Side-chain swaps in a nanobody against a CN hydrolase domain

The target is a CN hydrolase domain-containing protein from a species of Mesorhizobium.

Target sequence: MPNVDGRLRRRKIVEIAPWRATCIQMRSELAMPARNPLEAWEIINRNVKRAVDLIEHACNSPQPPRLVVLPEFAFQGPPHKDDIATWLSKACDTIPGRITEPLQKIAQKRGIYVAGNLFESDPRWPGRFFNSCFLVAPNG

Starting nanobody, numbered sequentially along the chain: EVQLVESGGGLVQAGGSLRLSCAASGSTVSTSQVGWYRQAPGKQRVVVASIFSRGRPLYSNSVKGRFTISRDNAKNTVYLQMNSLKPEDTAVYYCWLLDSDIKEYWGQGTQVTVSS

Predicted structure:
């Protein structure tokens, strides 16, 4: 709100307790070179399993995080040379979907937030995909 | 304990058809990704077809148009309809299940032999 008397109007700021976030570093296999969706999803499933294992490891530390952040391209890799129709059929997922379901489970199991991104298909927008960010809450 | 039990394999002439079945227990087909792999003698096991809990079936290029994966969620069973069989389809076919915790399970395999 604008302040017309030369001093800012202040509301009392509610302090929150410090909390820990962890950024996951992982080497993901790329789905773009796969020749068909069947091969692509073998790769994507391995990346999801690796992400879940790394999240579990972070949560087993002496000071576990309340938030885990996954890297860009963690599950599918970039589409690179694939056209829209190919990437849609080969690697895109819904939110919620096959990728986020295991993330929802570990978030609930460990009481944490999980942030990430993935290439999203949405049935309301056939013929397009989105580079979407998501946040999974500890209640799933 | 998760168990996958395949049936329906056998000997068939080229151009013929077979239907494989995989009865699952201890895990739920409707909430899993399920599929079929095959292993020819001396070759590595390779994926042939799969289907997610929701979505379209996926096929390898070598079987697309000839094989159809399906499931009956009420019977907790996965099927592979194999049409226009070729001698190169000869292999042990394995049922595969990936549950929602990303745990893999395999059946014992069923032999399919296609004679020329």
């Amino acid at each position: 709100m604008p302040n017309v008397d030369g001093r800012l109007r202040r509301r009392k700021i509610v302090e929150i307790a410090p909390w820990r976030a962890t950024c996951i570093q992982m080497r993901s296999e790329l789905a773009m070179p796969a020749r068909n969706p069947l091969e692509a999803w073998e790769i994507i499933n391995r990346n999801v399993k690796r992400a879940v294992d790394l999240i579990e490891h972070a949560c087993n530390s002496p000071q576990p995080p309340r938030l885990v952040v996954l890297p860009e391209f963690a599950f599918q890799g970039p589409p690179h040379k694939d056209d829209i129709a190919t990437w849609l059929s080969k690697a895109c997922d819904t939110i919620p979907g096959r990728i986020t379901e295991p993330l929802q489970k570990i978030a609930q199991k460990r009481g944490i937030y999980v942030a990430g991104n993935l290439f999203e298909s949405d049935p309301r927008w056939p013929g397009r995909f989105f580079n979407s960010c998501f946040l999974v809450a500890p209640n799933g | 304990e998760v168990q996958l039990v395949e049936s329906g394999g056998g000997l068939v002439q080229a151009g013929g058809s077979l239907r494989l079945s995989c009865a699952a227990s201890g895990s739920t087909v409707s909430t899993s990704q399920v599929g079929w792999y095959r292993q020819a003698p001396g070759k590595q096991r390779v994926v042939v077809a799969s289907i997610f809990s929701r979505g379209r079936p996926l096929y390898s290029n070598s079987v697309k148009g000839r094989f159809t994966i399906s499931r009956d969620n009420a019977k907790n069973t996965v099927y592979l309809q194999m049409n226009s069989l070729k001698p190169e389809d000869t292999a042990v076919y394995y049922c595969w299940l990936l549950d929602s915790d990303i745990k893999e399970y395999w059946g014992q395999g069923t032999q399919v032999t296609v004679s020329s």

All structures and effects described here are computed by a model of the interface, not measured.

The first mutant, F52L, is expected to reduce affinity. In the starting design, Phe52 of the binder's CDR2 rests against the target's Trp41 and Arg98. Leucine keeps the hydrophobic character but lacks the flat ring that suits such neighbours, which may explain why the mutant has no reliable placement.

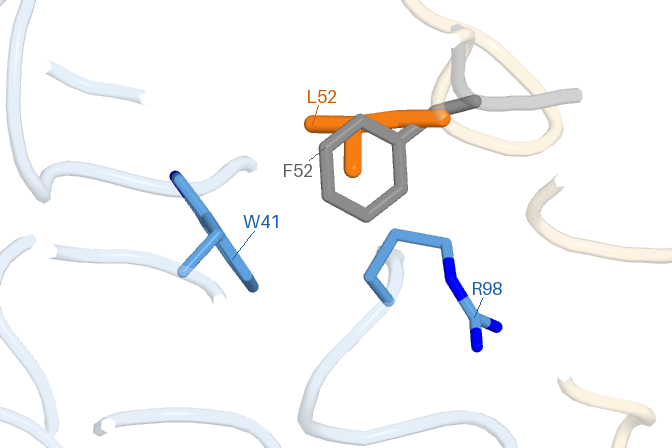
F52L near the target's Trp41 and Arg98, with the old side chain gray, the new one orange and target residues blue. These views use one predicted model apiece and draw its polar contacts as dashes; the discussion ignores those that don't recur across predictions.

F52L+L58S+Y59S also gives a predicted loss. Besides removing the ring at 52, it shrinks two more CDR2 residues: Leu58, which covers the target's Pro37 and Leu38, and Tyr59, which grazes that same leucine. Serine offers little nonpolar surface, but the binding geometry is uncertain and the swaps' contributions cannot be separated.

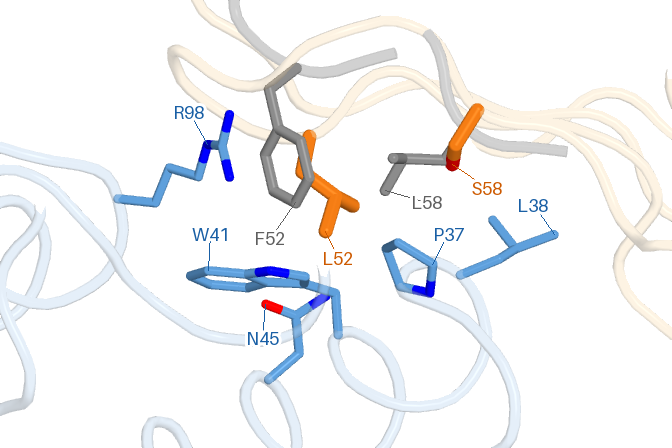
F52L and L58S laid onto the earlier pose, near the target's Pro37, Leu38, Trp41 and Arg98.

For R54Q+L58M+L98M, the predicted effect is negative. Originally, the binder's Arg54 makes a backbone hydrogen bond with the target's Arg98, its Leu58 meets Pro37 and Leu38, and its CDR3 Leu98 lies against Asn45. The mutant gives up a charge and replaces both leucines with more flexible side chains; without a dependable model, no single swap can be blamed.

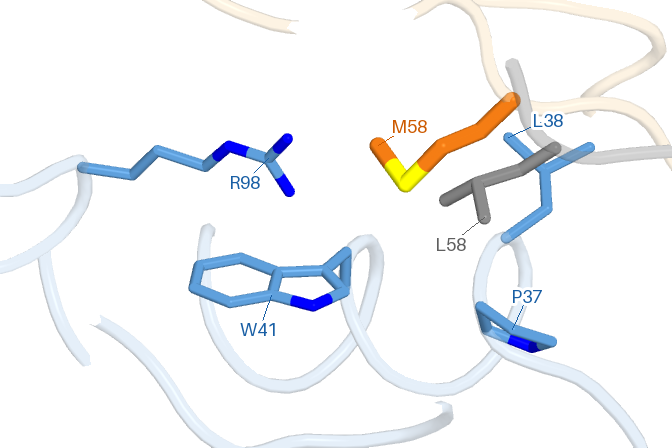
L58M beside the target's Pro37, Leu38, Trp41 and Arg98.

S100E yields a poorer predicted binder. Ser100, in CDR3, touches and hydrogen-bonds to the target's Lys105. Glutamate could in principle pair with that lysine, but the target's Glu101 is nearby and might repel it. No clear binding arrangement emerges to test this idea.

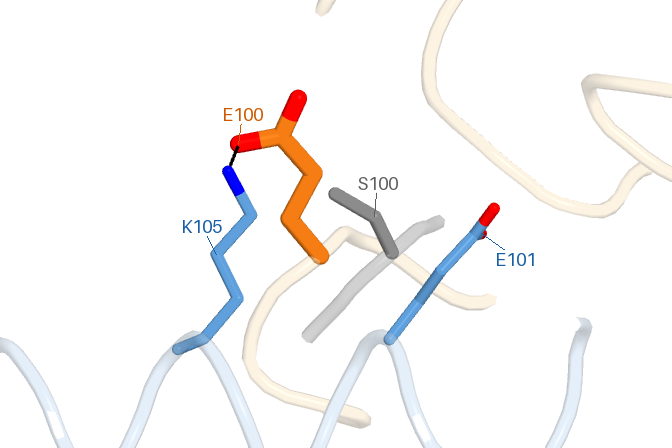
S100E with the target's Glu101 and Lys105.

S100F is predicted to destabilize the complex. Phenylalanine cannot reproduce the serine's hydrogen bond to the target's Lys105, and its rigid ring may be awkward to accommodate, although the mutant's placement is too uncertain to show this.

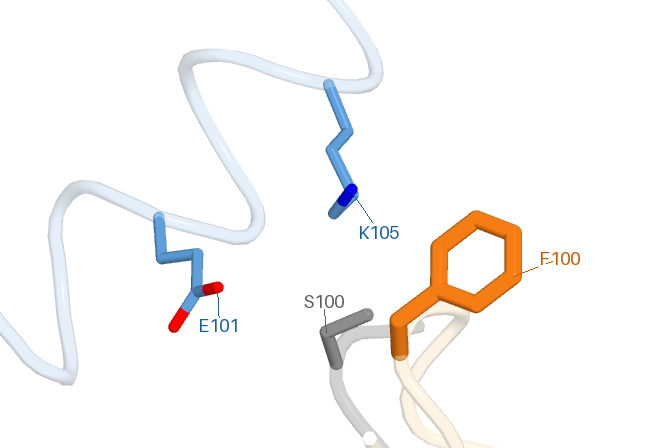
S100F with the target's Glu101 and Lys105.

With F52M, affinity is expected to fall, and the starting design remains the best so far. Methionine is long and nonpolar, but it probably cannot match the broad face that phenylalanine presents to the target's Trp41 and Arg98. The model finds no convincing way to dock this mutant.

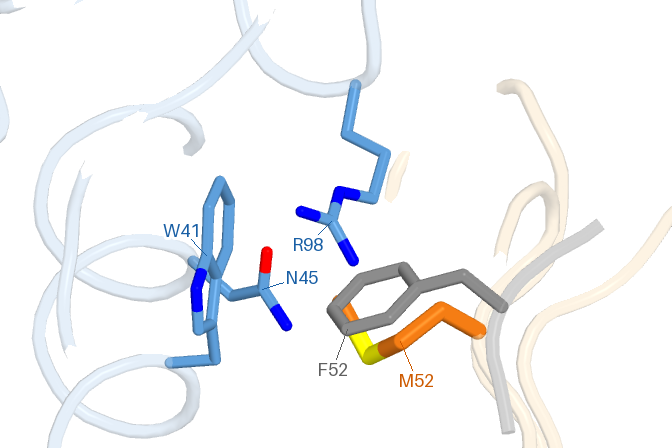
F52M near the target's Trp41, Asn45 and Arg98.

S100L is expected to enhance affinity and becomes the best design so far. The serine's hydrogen bond is gone, but leucine lies against the target's Glu101 and Lys105, whose side chains have nonpolar stems beneath their charged tips. It plausibly fits these stems better than a charged or aromatic residue does. CDR2 gains contacts too: Ser53 hydrogen-bonds to the target's Glu101, while Arg54 forms a salt bridge with that glutamate and a hydrogen bond to the backbone of the target's Pro96.

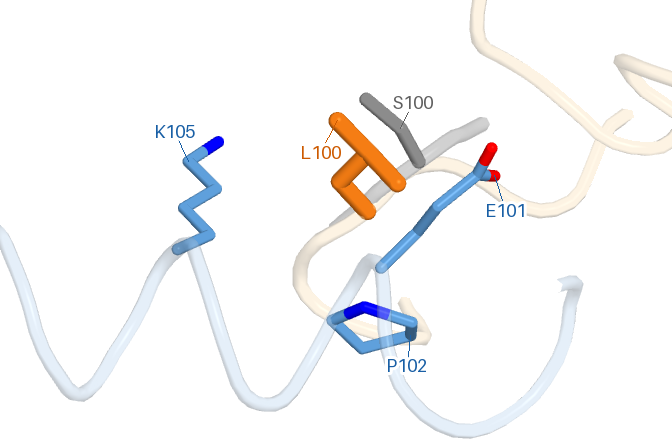
S100L among the target's Glu101, Pro102 and Lys105.

Adding S50Q brings a predicted gain, and this swap is also carried forward. Ser50 in CDR2 only brushes the target's Leu38, whereas the longer glutamine settles against it. Elsewhere the changes are mixed. The binder's Arg54 now rests on the target's Pro96 instead of hydrogen-bonding to it, framework Tyr37 loses its hydrogen bond to the target's Glu42, and Phe52 parts from the target's Trp41. Better filling beside Leu38 may outweigh these losses.

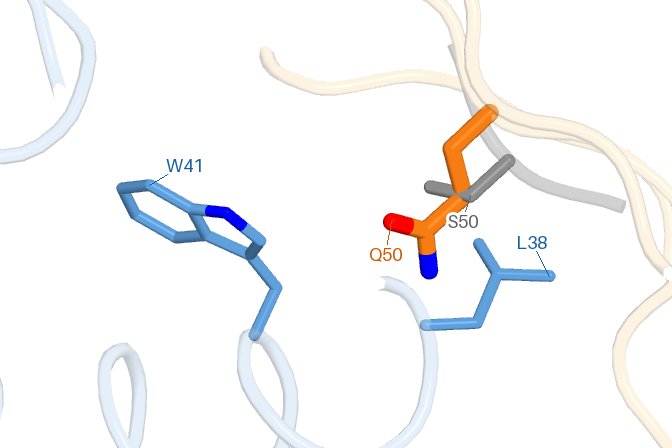
S50Q near the target's Leu38 and Trp41.

Q33W+F52N+R56E produces a large predicted loss. It replaces CDR1 Gln33, which hydrogen-bonds to the target's Asn45, and takes away the Phe52 ring that lies on the target's Arg98. It also reverses the charge of the binder's Arg56, which has no consistent partner. The mutant cannot be placed with confidence, leaving the cause unresolved.

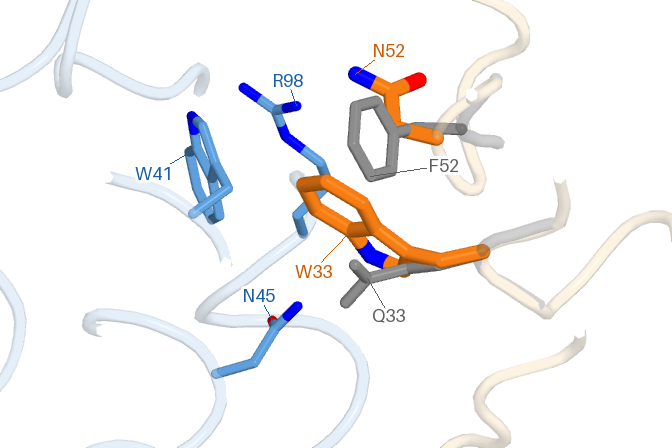
Q33W and F52N laid onto the earlier pose, near the target's Trp41, Asn45 and Arg98.

Q33W alone is expected to reduce affinity sharply. Tryptophan leans on the target's Arg98, but the glutamine's hydrogen bond to the target's Asn45 disappears. A slim polar side chain seems to suit this site much better than a bulky ring, even one that finds a new contact.

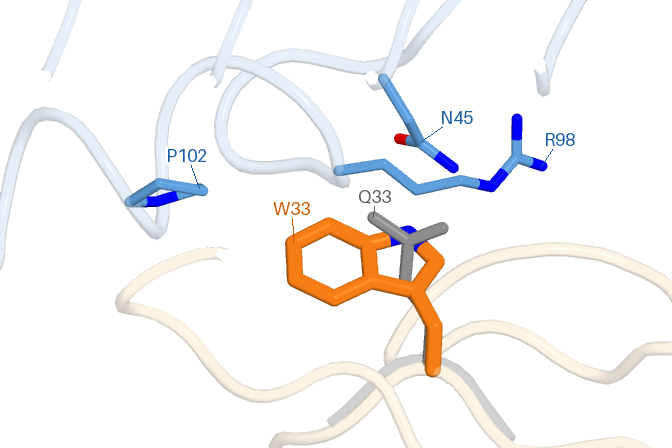
Q33W with the target's Asn45, Arg98 and Pro102.

S32N+Q33W+Q50Y is a far poorer predicted binder than the best design so far. Binder residue 32 makes no lasting contact in either form. Trp33 touches the target's Asn45 and Arg98 without restoring the hydrogen bond, and Tyr50 reaches the target's Glu42 as well as Leu38. Other CDR2 contacts grow on balance, but in CDR3, Leu98 leaves the target's Asn45 and Ile102 leaves its Val48. Given its effect alone, Q33W is the likeliest cause.

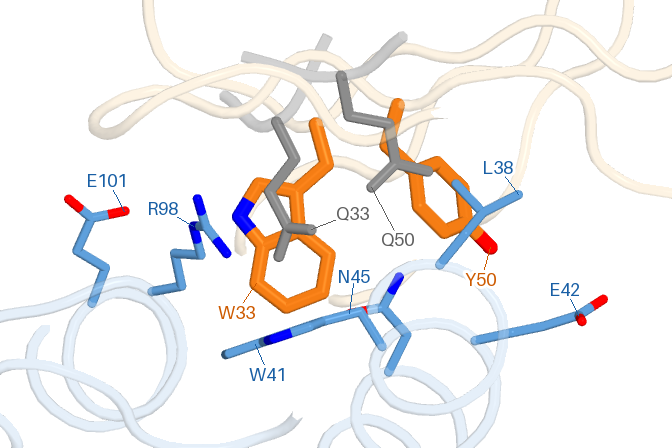
Q33W and Q50Y near the target's Leu38, Trp41, Glu42, Asn45 and Arg98.

The predicted effect of T31I is negative. Thr31 in CDR1 makes only glancing contact with the target's Glu101, and isoleucine has no stable partner at all. So small a change in contacts does not readily explain the result.

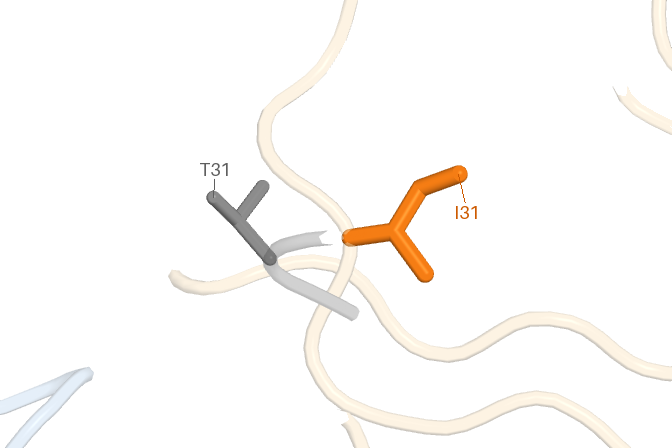
T31I, with no target residue close enough to be drawn.

F52N by itself is predicted to destabilize the complex. Asparagine still touches the target's Arg98, but a small amide offers less surface than phenylalanine and cannot form a cation–π interaction. Together with the leucine and methionine mutants, this suggests that the ring itself matters.

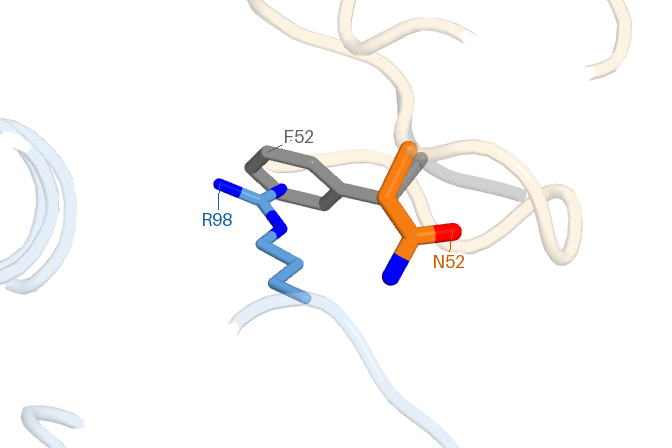
F52N beside the target's Arg98.

L100S is expected to reduce affinity greatly. In the best design so far, Leu100 nestles among the target's Glu101, Pro102 and Lys105; with serine restored, no reliable binding geometry remains. The nonpolar contact apparently stays important with Gln50 present.

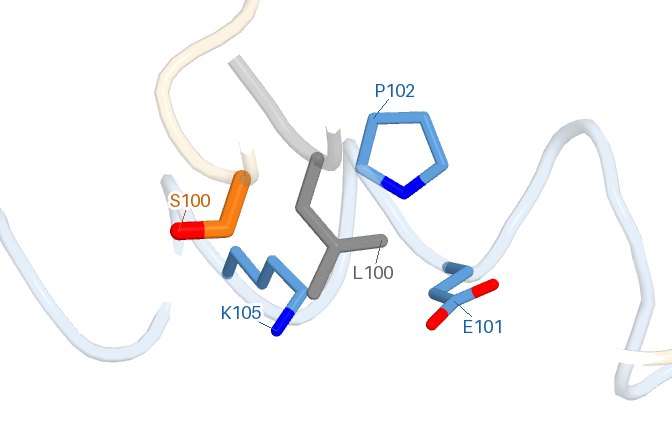
L100S among the target's Glu101, Pro102 and Lys105.

Q50Y+R56E+I102V is a better predicted binder and becomes the best design so far. Where Gln50 met only the target's Leu38, Tyr50 spans Leu38, Trp41 and Glu42. The binder's Glu56 just reaches the target's Arg98, an opposite charge. In CDR3, Val102 keeps the isoleucine's contacts with the target's Lys49 and Pro102 and trades Val48 for Val52.

Nearby, the binder's Phe52 and Leu58 gain contact with the target's Trp41, and framework Val47 with its Glu42. Some contact is lost between the binder's Arg54, Leu100 and Asp101 and the target's Pro96, Pro102 and Lys105, respectively. Fuller burial of the Trp41 patch is a plausible explanation, but no swap here is tested alone.

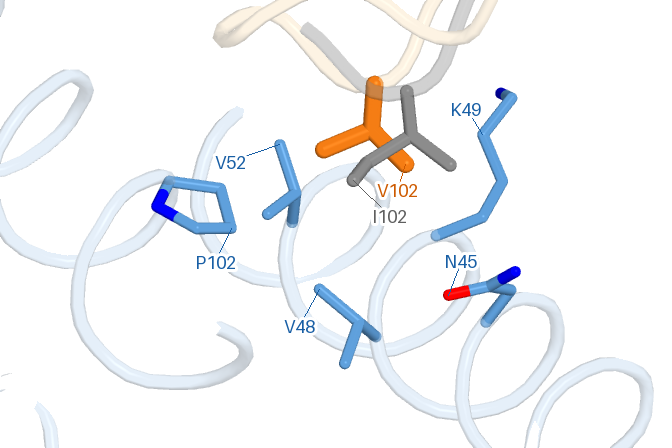
I102V near the target's Val48, Lys49, Val52 and Pro102.

This last mutant is the best overall, differing from the start by S50Y+R56E+S100L+I102V. It is a far better predicted binder than the starting design, although its modelled interface is only moderately certain.

Final sequence: EVQLVESGGGLVQAGGSLRLSCAASGSTVSTSQVGWYRQAPGKQRVVVAYIFSRGEPLYSNSVKGRFTISRDNAKNTVYLQMNSLKPEDTAVYYCWLLDLDVKEYWGQGTQVTVSS

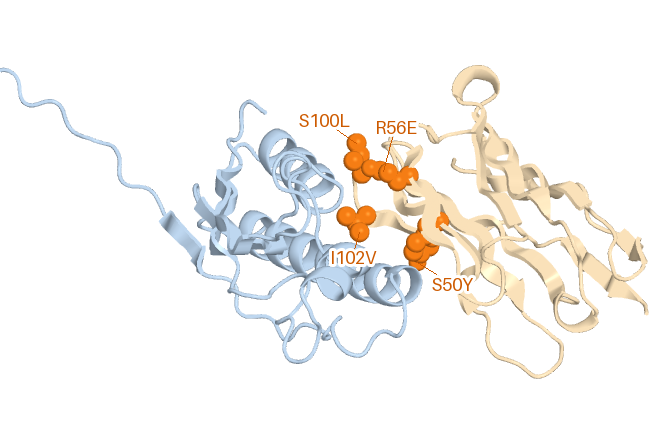
The final complex, with the target pale blue, the binder pale orange and the side chains that differ from the start as orange spheres.

Against this target, the predictions favor covering the helical patch of Pro37, Leu38, Trp41 and Glu42 with substantial side chains. In the final binder these are Val47, Tyr50 and Leu58, with Tyr37 again hydrogen-bonded to the target's Glu42. The predictions also favor an aromatic ring at binder position 52, against the target's Trp41 and Arg98, and glutamine at 33 to hydrogen-bond with the target's Asn45.

In CDR3, the preferred residue at 100 is leucine, lying along the target's Glu101 and Lys105. A branched nonpolar residue at 102 meets the target's Lys49 and Pro102, and Leu98 covers its Asn45. Polar links complete the modelled interface, though they are not tested individually: the binder's Ser53 and Arg54 engage the target's Glu101, Arg54 also bonds to the Pro96 backbone, and the binder's Asp101 pairs with Lys105.

The swaps to avoid, according to the predictions, are tryptophan at binder position 33, isoleucine at 31, leucine, methionine or asparagine at 52, and serine, glutamate or phenylalanine at 100.